The target was an ESX-1 secretion-associated protein from Mycobacteriales.

Target sequence: MSEDAPEDWSPVGVEKAIYKAVQSIAKGVGVCSDAHAAFLEADREFDRQFALKYGAENCAAHERKYKAQLETMDARAKRDAAEVAYQWARQRMRALEAELEALRSIGVSVRQAYQNAGRGEY

Starting minibinder sequence: MSKKEKIKIKAKKELIRKIQAAIEAMFESDDDDSSDSEENAAKIFEKIDKVLKEVEEEAKKLLQ

All structures and all changes in binding described here came from computation, and none was measured.

The first mutant carried glutamate in place of the binder's Asp33, a change predicted to be neutral. Asp33 lay in the loop between the binder's two helices and had no lasting contact with the target. The longer glutamate brought its negative charge near the target's Asp34, but any repulsion seemed to cost little, and the starting sequence remained the best design so far.

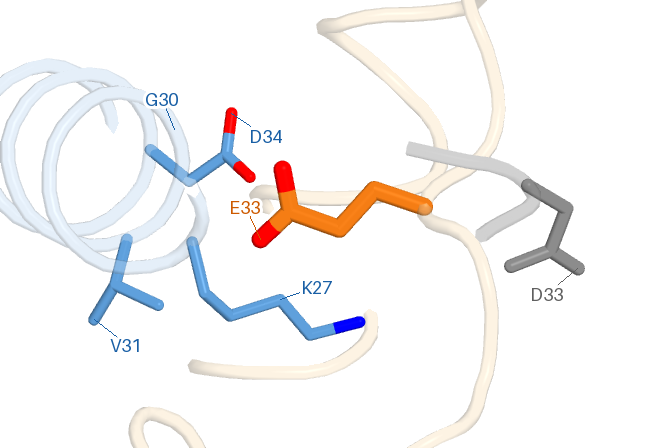
Glutamate in place of Asp33 near the target's Lys27, Gly30, Val31 and Asp34, with the old side chain gray, the new one orange and target residues blue. Here and below, any dashes link polar atoms that lie close in one sampled model; only those that persist from model to model count as bonds in the text.

With isoleucine in place of Gln20, in the first helix, the binder was predicted to bind more weakly. Both side chains rested against the target's Trp88, so the contacts did not explain the loss. Isoleucine branches close to the backbone and may have fitted less comfortably beside the indole ring. Gln20 was retained.

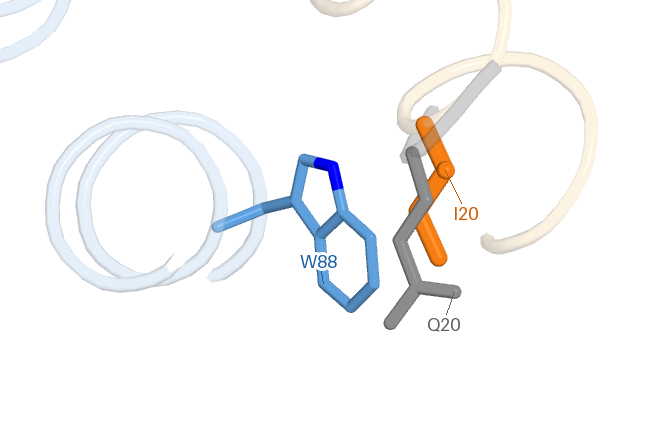
Isoleucine in place of Gln20, beside the target's Trp88.

Tryptophan in place of the loop residue Asp31 was predicted to leave binding about the same. A backbone hydrogen bond to the target's Lys27 gave way to packing against its Val31 and Asp34 and a hydrogen bond to the latter. Elsewhere, the binder's Ala41 reached the target's Ala37, while its Phe45 lost touch with the target's Ala38 and Glu41. Gains and losses may have cancelled, and the mutation was not kept.

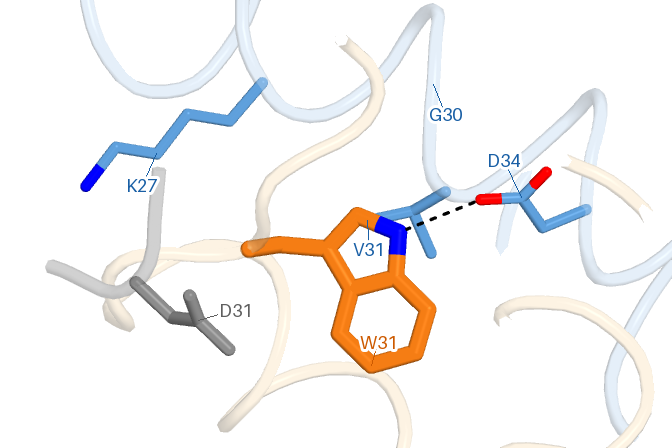
Tryptophan in place of Asp31, with the target's Lys27, Gly30, Val31 and Asp34.

Serine in place of the neighbouring Asp32 was predicted to be neutral. The aspartate had only grazed the target's Lys27, and serine made no persistent contact. This loop charge apparently contributed little, and the design stayed as it was.

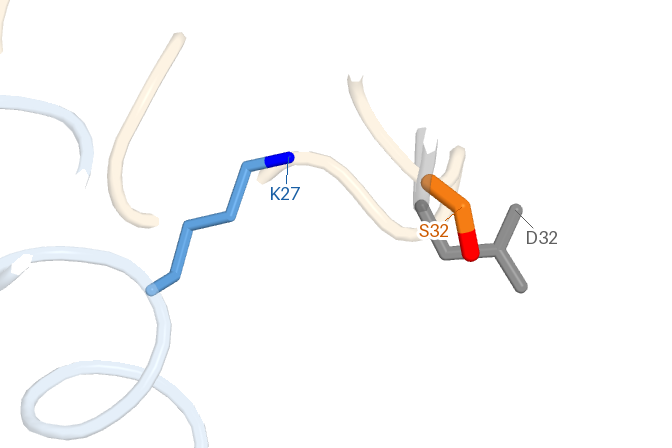
Serine in place of Asp32, near the target's Lys27.

The next mutant, with serine in place of Asn40 in the second helix, was predicted to bind about as tightly as the best design so far. Like asparagine, serine lay against the target's Asp34 and formed a hydrogen bond with it. A hydroxyl could apparently stand in for the amide, though with no advantage that warranted keeping it.

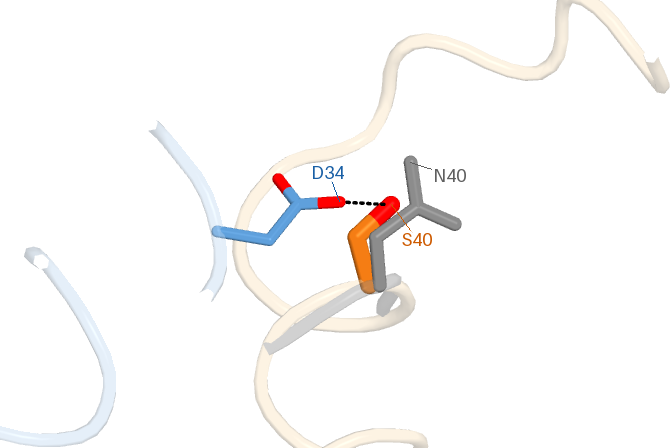
Serine in place of Asn40, beside the target's Asp34.

For leucine in place of Glu28, at the end of the first helix, the prediction was no appreciable change. Glutamate had brushed the target's Lys20, Ser24 and Arg92, and leucine still brushed Lys20 and Ser24. Such glancing contacts probably gave neither a charge nor a hydrophobic group much to offer, and Glu28 remained.

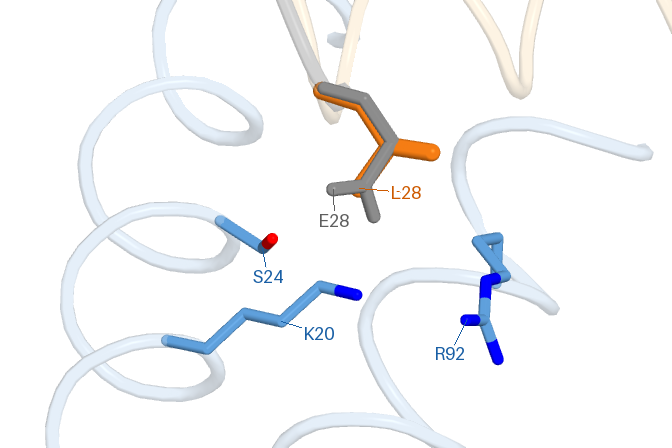
Leucine in place of Glu28, with the target's Lys20, Ser24 and Arg92.

Proline in place of Asp49 was predicted to be strongly deleterious and was discarded. Asp49 had formed a salt bridge from the second helix to the target's Lys78, whereas the mutant could not be placed reliably on the target. Proline both removes the charge and lacks the backbone amide hydrogen that a helix needs, so the loss could not be assigned to the salt bridge alone.

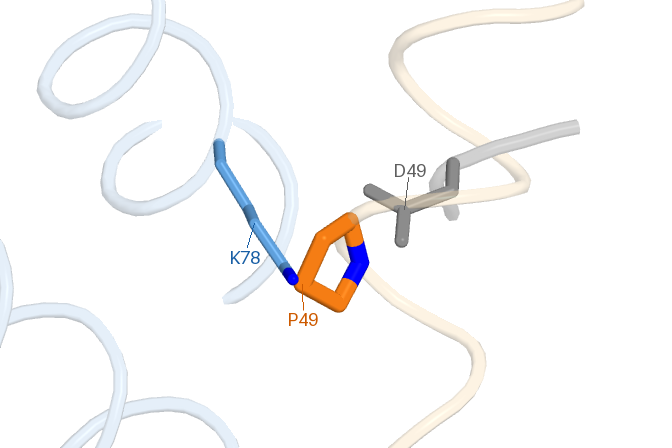
Proline in place of Asp49, overlaid on the earlier design's pose, with the target's Lys78.

A mutant bearing alanine in place of Gln20 was predicted to bind much as before and was not adopted. Even this small side chain stayed in contact with the target's Trp88, suggesting that the glutamine amide was dispensable. Since alanine and glutamine both suit helices, the earlier loss with isoleucine plausibly reflected its branched shape or lower helix propensity.

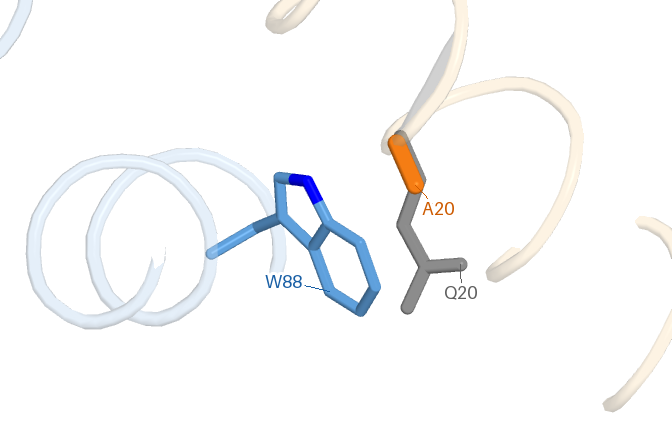
Alanine in place of Gln20, beside the target's Trp88.

With isoleucine in place of Phe27, in the first helix, binding was predicted to be far weaker. The phenyl ring had nestled among the target's Gly28, Val31, Ala89, Arg92 and Leu96, and without it no dependable binding arrangement emerged. Glycine and alanine leave room on a helical surface that a broad ring can fill, which the shorter isoleucine probably could not do. Phe27 stayed.

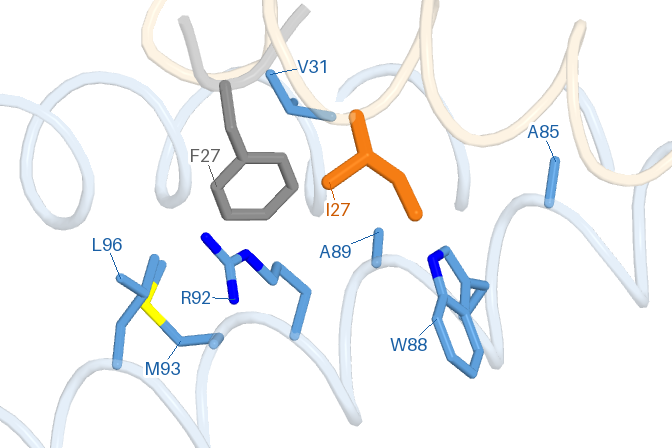
Isoleucine in place of Phe27, overlaid on the earlier design's pose, with the target's Val31, Ala85, Trp88, Ala89, Arg92, Met93 and Leu96.

Valine in place of Phe27 was predicted to be strongly deleterious and was set aside. The position of the binder again became uncertain. Valine is smaller still than isoleucine and shares its branching, so the pair suggested that hydrophobicity alone was insufficient and that the site needed the reach or flat shape of the ring.

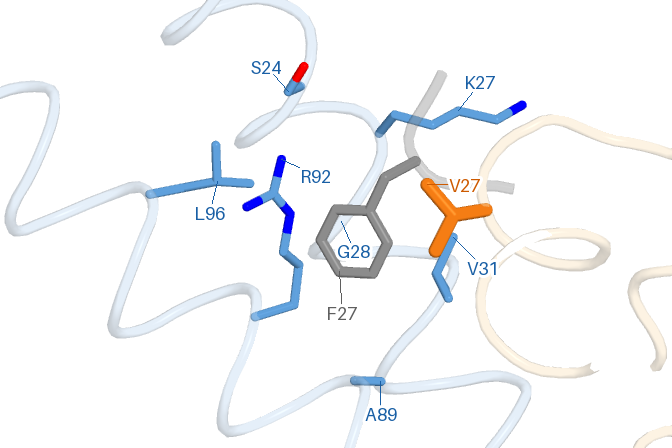
Valine in place of Phe27, overlaid on the earlier design's pose, with the target's Ser24, Lys27, Gly28, Val31, Ala89, Arg92 and Leu96.

The mutant with phenylalanine in place of Ile23 was predicted to bind much more weakly. One helical turn from Phe27, the isoleucine had fitted against the target's Val31, Ala85, Trp88 and Ala89, while the mutant yielded no trustworthy model of the complex. The space there was probably too confined for a rigid ring, and Ile23 was kept.

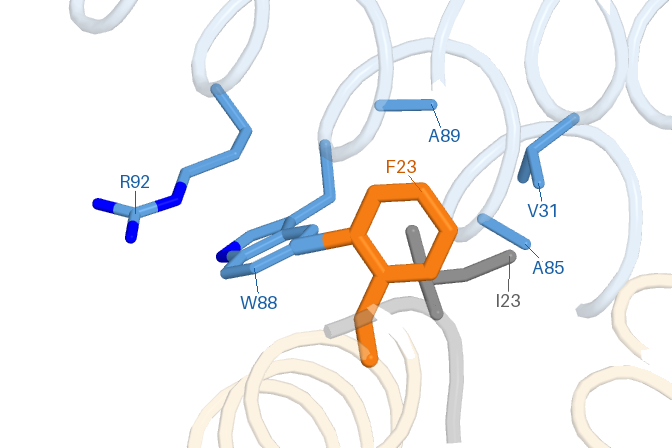
Phenylalanine in place of Ile23, with the target's Val31, Ala85, Trp88, Ala89 and Arg92.

Alanine in place of Ser29, at the start of the loop, was predicted to weaken binding greatly and was rejected. Serine had made only slight contact with the target's Lys27, but in the mutant the binder shifted and Ala29 met the target's Trp88. The binder's Asn40 lost its hydrogen bond to the target's Asp34, and its Ile44 and Phe45 parted from the target's Ala38. The serine may have helped shape the turn that positioned the helices.

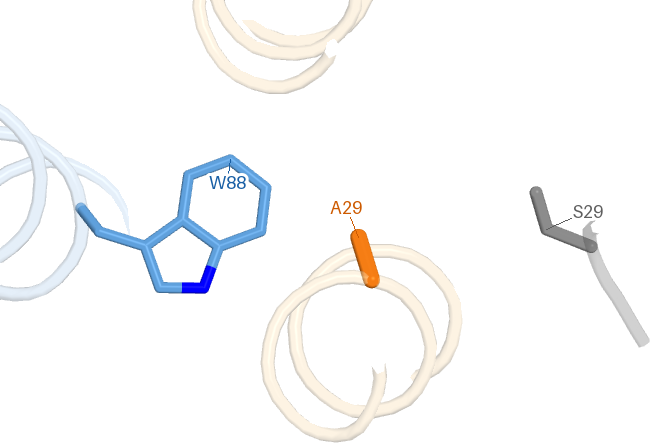
Alanine in place of Ser29, with the old binder overlaid on the new pose and the target's Trp88 shown.

Much weaker binding was predicted for tryptophan in place of Ile19. This first-helix isoleucine had lain against the target's Ala81, Val84 and Ala85, and the mutant had no well-defined placement. Such small target side chains allow two helices to approach closely, and a bulky indole may have forced them apart. The starting sequence was still the best design so far.

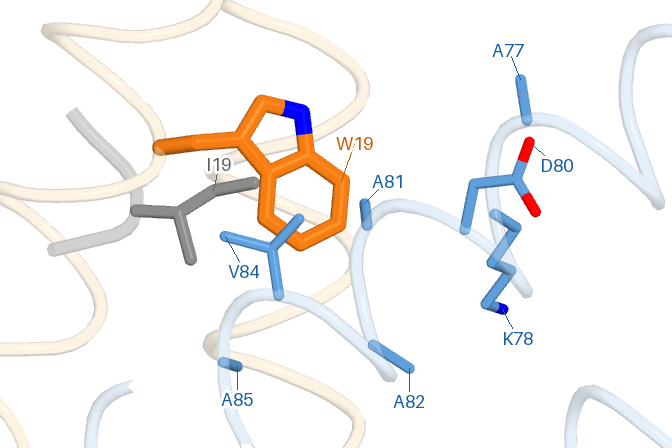
Tryptophan in place of Ile19, overlaid on the earlier design's pose, with the target's Ala77, Lys78, Asp80, Ala81, Ala82, Val84 and Ala85.

With glycine in place of Asn40, the binder was predicted to bind more tightly. The hydrogen bond to the target's Asp34 disappeared, leaving only a faint contact, while the binder's Ala41 gained packing against the target's Ala37. Removing the side chain may have let the second helix settle better, which serine, still engaged with Asp34, had not achieved. The Ala37 contact was unlikely to be the whole explanation, having also appeared in the Trp31 mutant without predicted benefit. The Gly40 mutant became the best design so far.

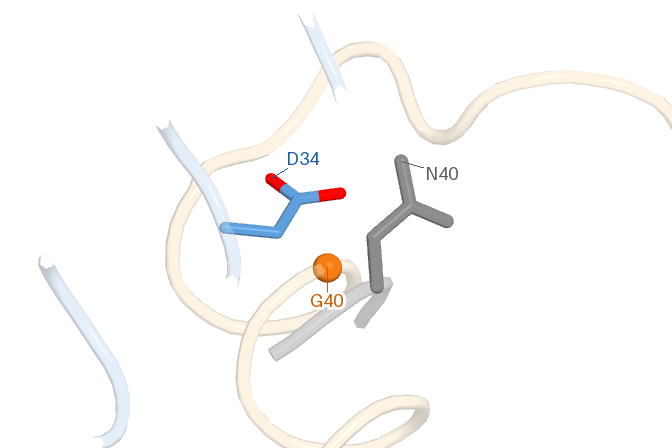
Glycine in place of Asn40, near the target's Asp34.

On this background, glutamine in place of Ala41 was predicted to be neutral. Alanine had touched the target's Ala37 and Ala38, whereas glutamine touched only Ala37. This second-helix position apparently had room for a longer polar side chain but no particular use for it, so alanine remained.

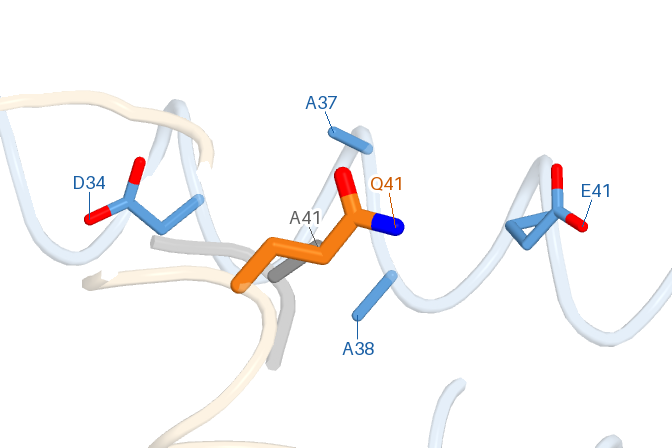
Glutamine in place of Ala41, with the target's Asp34, Ala37, Ala38 and Glu41.

Glutamate in place of Asp33, now combined with Gly40, was predicted to make little difference to binding. In the best design so far, Asp33 lay against the target's Lys27 and formed a salt bridge with it, while glutamate held no steady contact. An exposed ion pair on a flexible loop may have been worth little. The mutation was not carried forward.

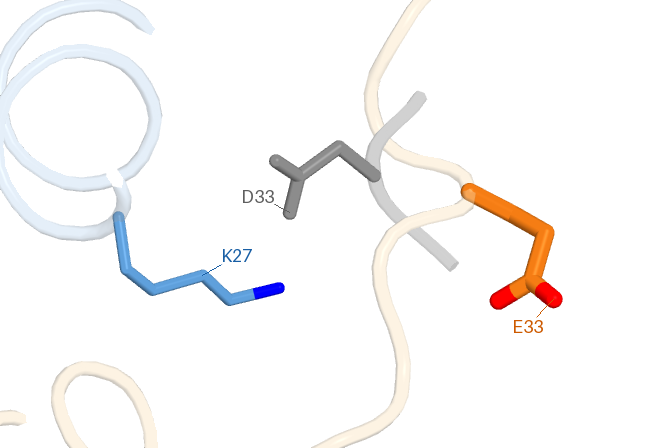
Glutamate in place of Asp33, near the target's Lys27.

The mutant carrying aspartate in place of Glu24, in the first helix, was predicted to bind about equally well. Glutamate had both packed against the target's Trp88 and formed a hydrogen bond with it. The shorter aspartate kept that bond and exchanged the packing for a salt bridge with the target's Arg92. Either acid seemed to suit the site, and Glu24 was left in place.

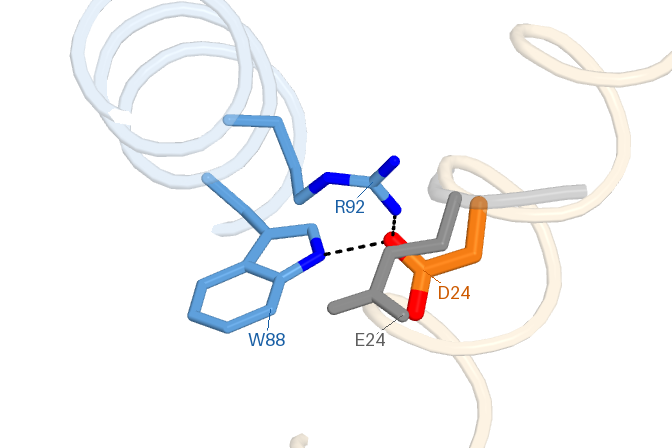
Aspartate in place of Glu24, with the target's Trp88 and Arg92.

Leucine in place of the loop residue Ser35 was predicted to be beneficial. Neither side chain had a sustained contact with the target, but the binder's adjacent Ser34 gained a hydrogen bond to the target's Asp34. The effect was therefore probably indirect, perhaps through a change in the loop's preferred shape. The mutation was kept alongside Gly40.

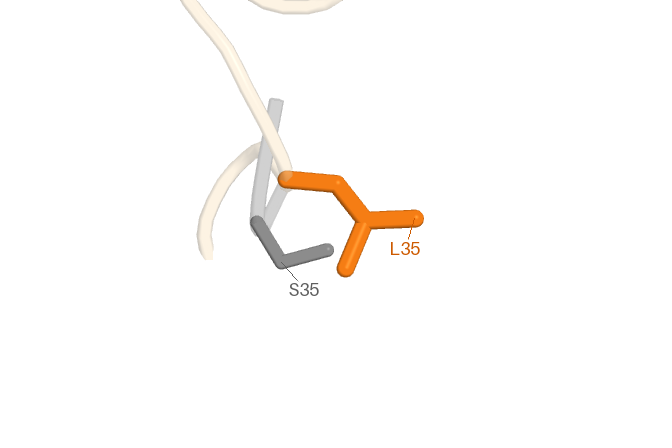
Leucine in place of Ser35, with no target residue near enough to be drawn.

The best design overall thus carried glycine in place of Asn40 and leucine in place of Ser35. It was predicted to bind far more tightly than the starting design, and its interface was modelled with confidence.

Final sequence: MSKKEKIKIKAKKELIRKIQAAIEAMFESDDDDSLDSEEGAAKIFEKIDKVLKEVEEEAKKLLQ

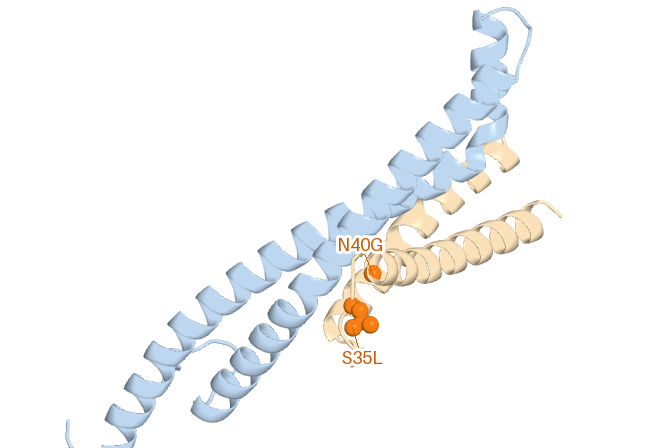
The final complex, with the target pale blue, the binder pale orange and the side chains that differ from the start as orange spheres.

Taken together, the predictions favored closely fitted hydrophobic side chains against the target's alanine-rich helices. In the binder's first helix, this meant isoleucine at position 19 against the target's Ala81, Val84 and Ala85, isoleucine at 23 against its Ala85, Trp88 and Ala89, and phenylalanine at 27 between its Gly28, Val31, Ala89, Arg92 and Leu96. The binder's Met26 covered the target's Val31, and its Ile44, Phe45 and Ile48 extended the interface over the target's Ala35, Ala38, Ala42, Ala81 and Ala82, although these binder positions were never varied.

Around this core, the predictions accepted either acid at binder position 24 and glutamine or alanine at 20, both beside the target's Trp88, and they preserved Asp49 opposite the target's Lys78. The substitutions tried at binder positions 28, 31 to 33 and 41 mattered little. In and near the loop, serine at 29, leucine at 35 and glycine at 40 were favored, probably for how they arranged the backbone. The changes to avoid, by these predictions, were large aromatic residues at 19 and 23, smaller branched residues at 27, isoleucine at 20, alanine at 29 and proline within the second helix at 49.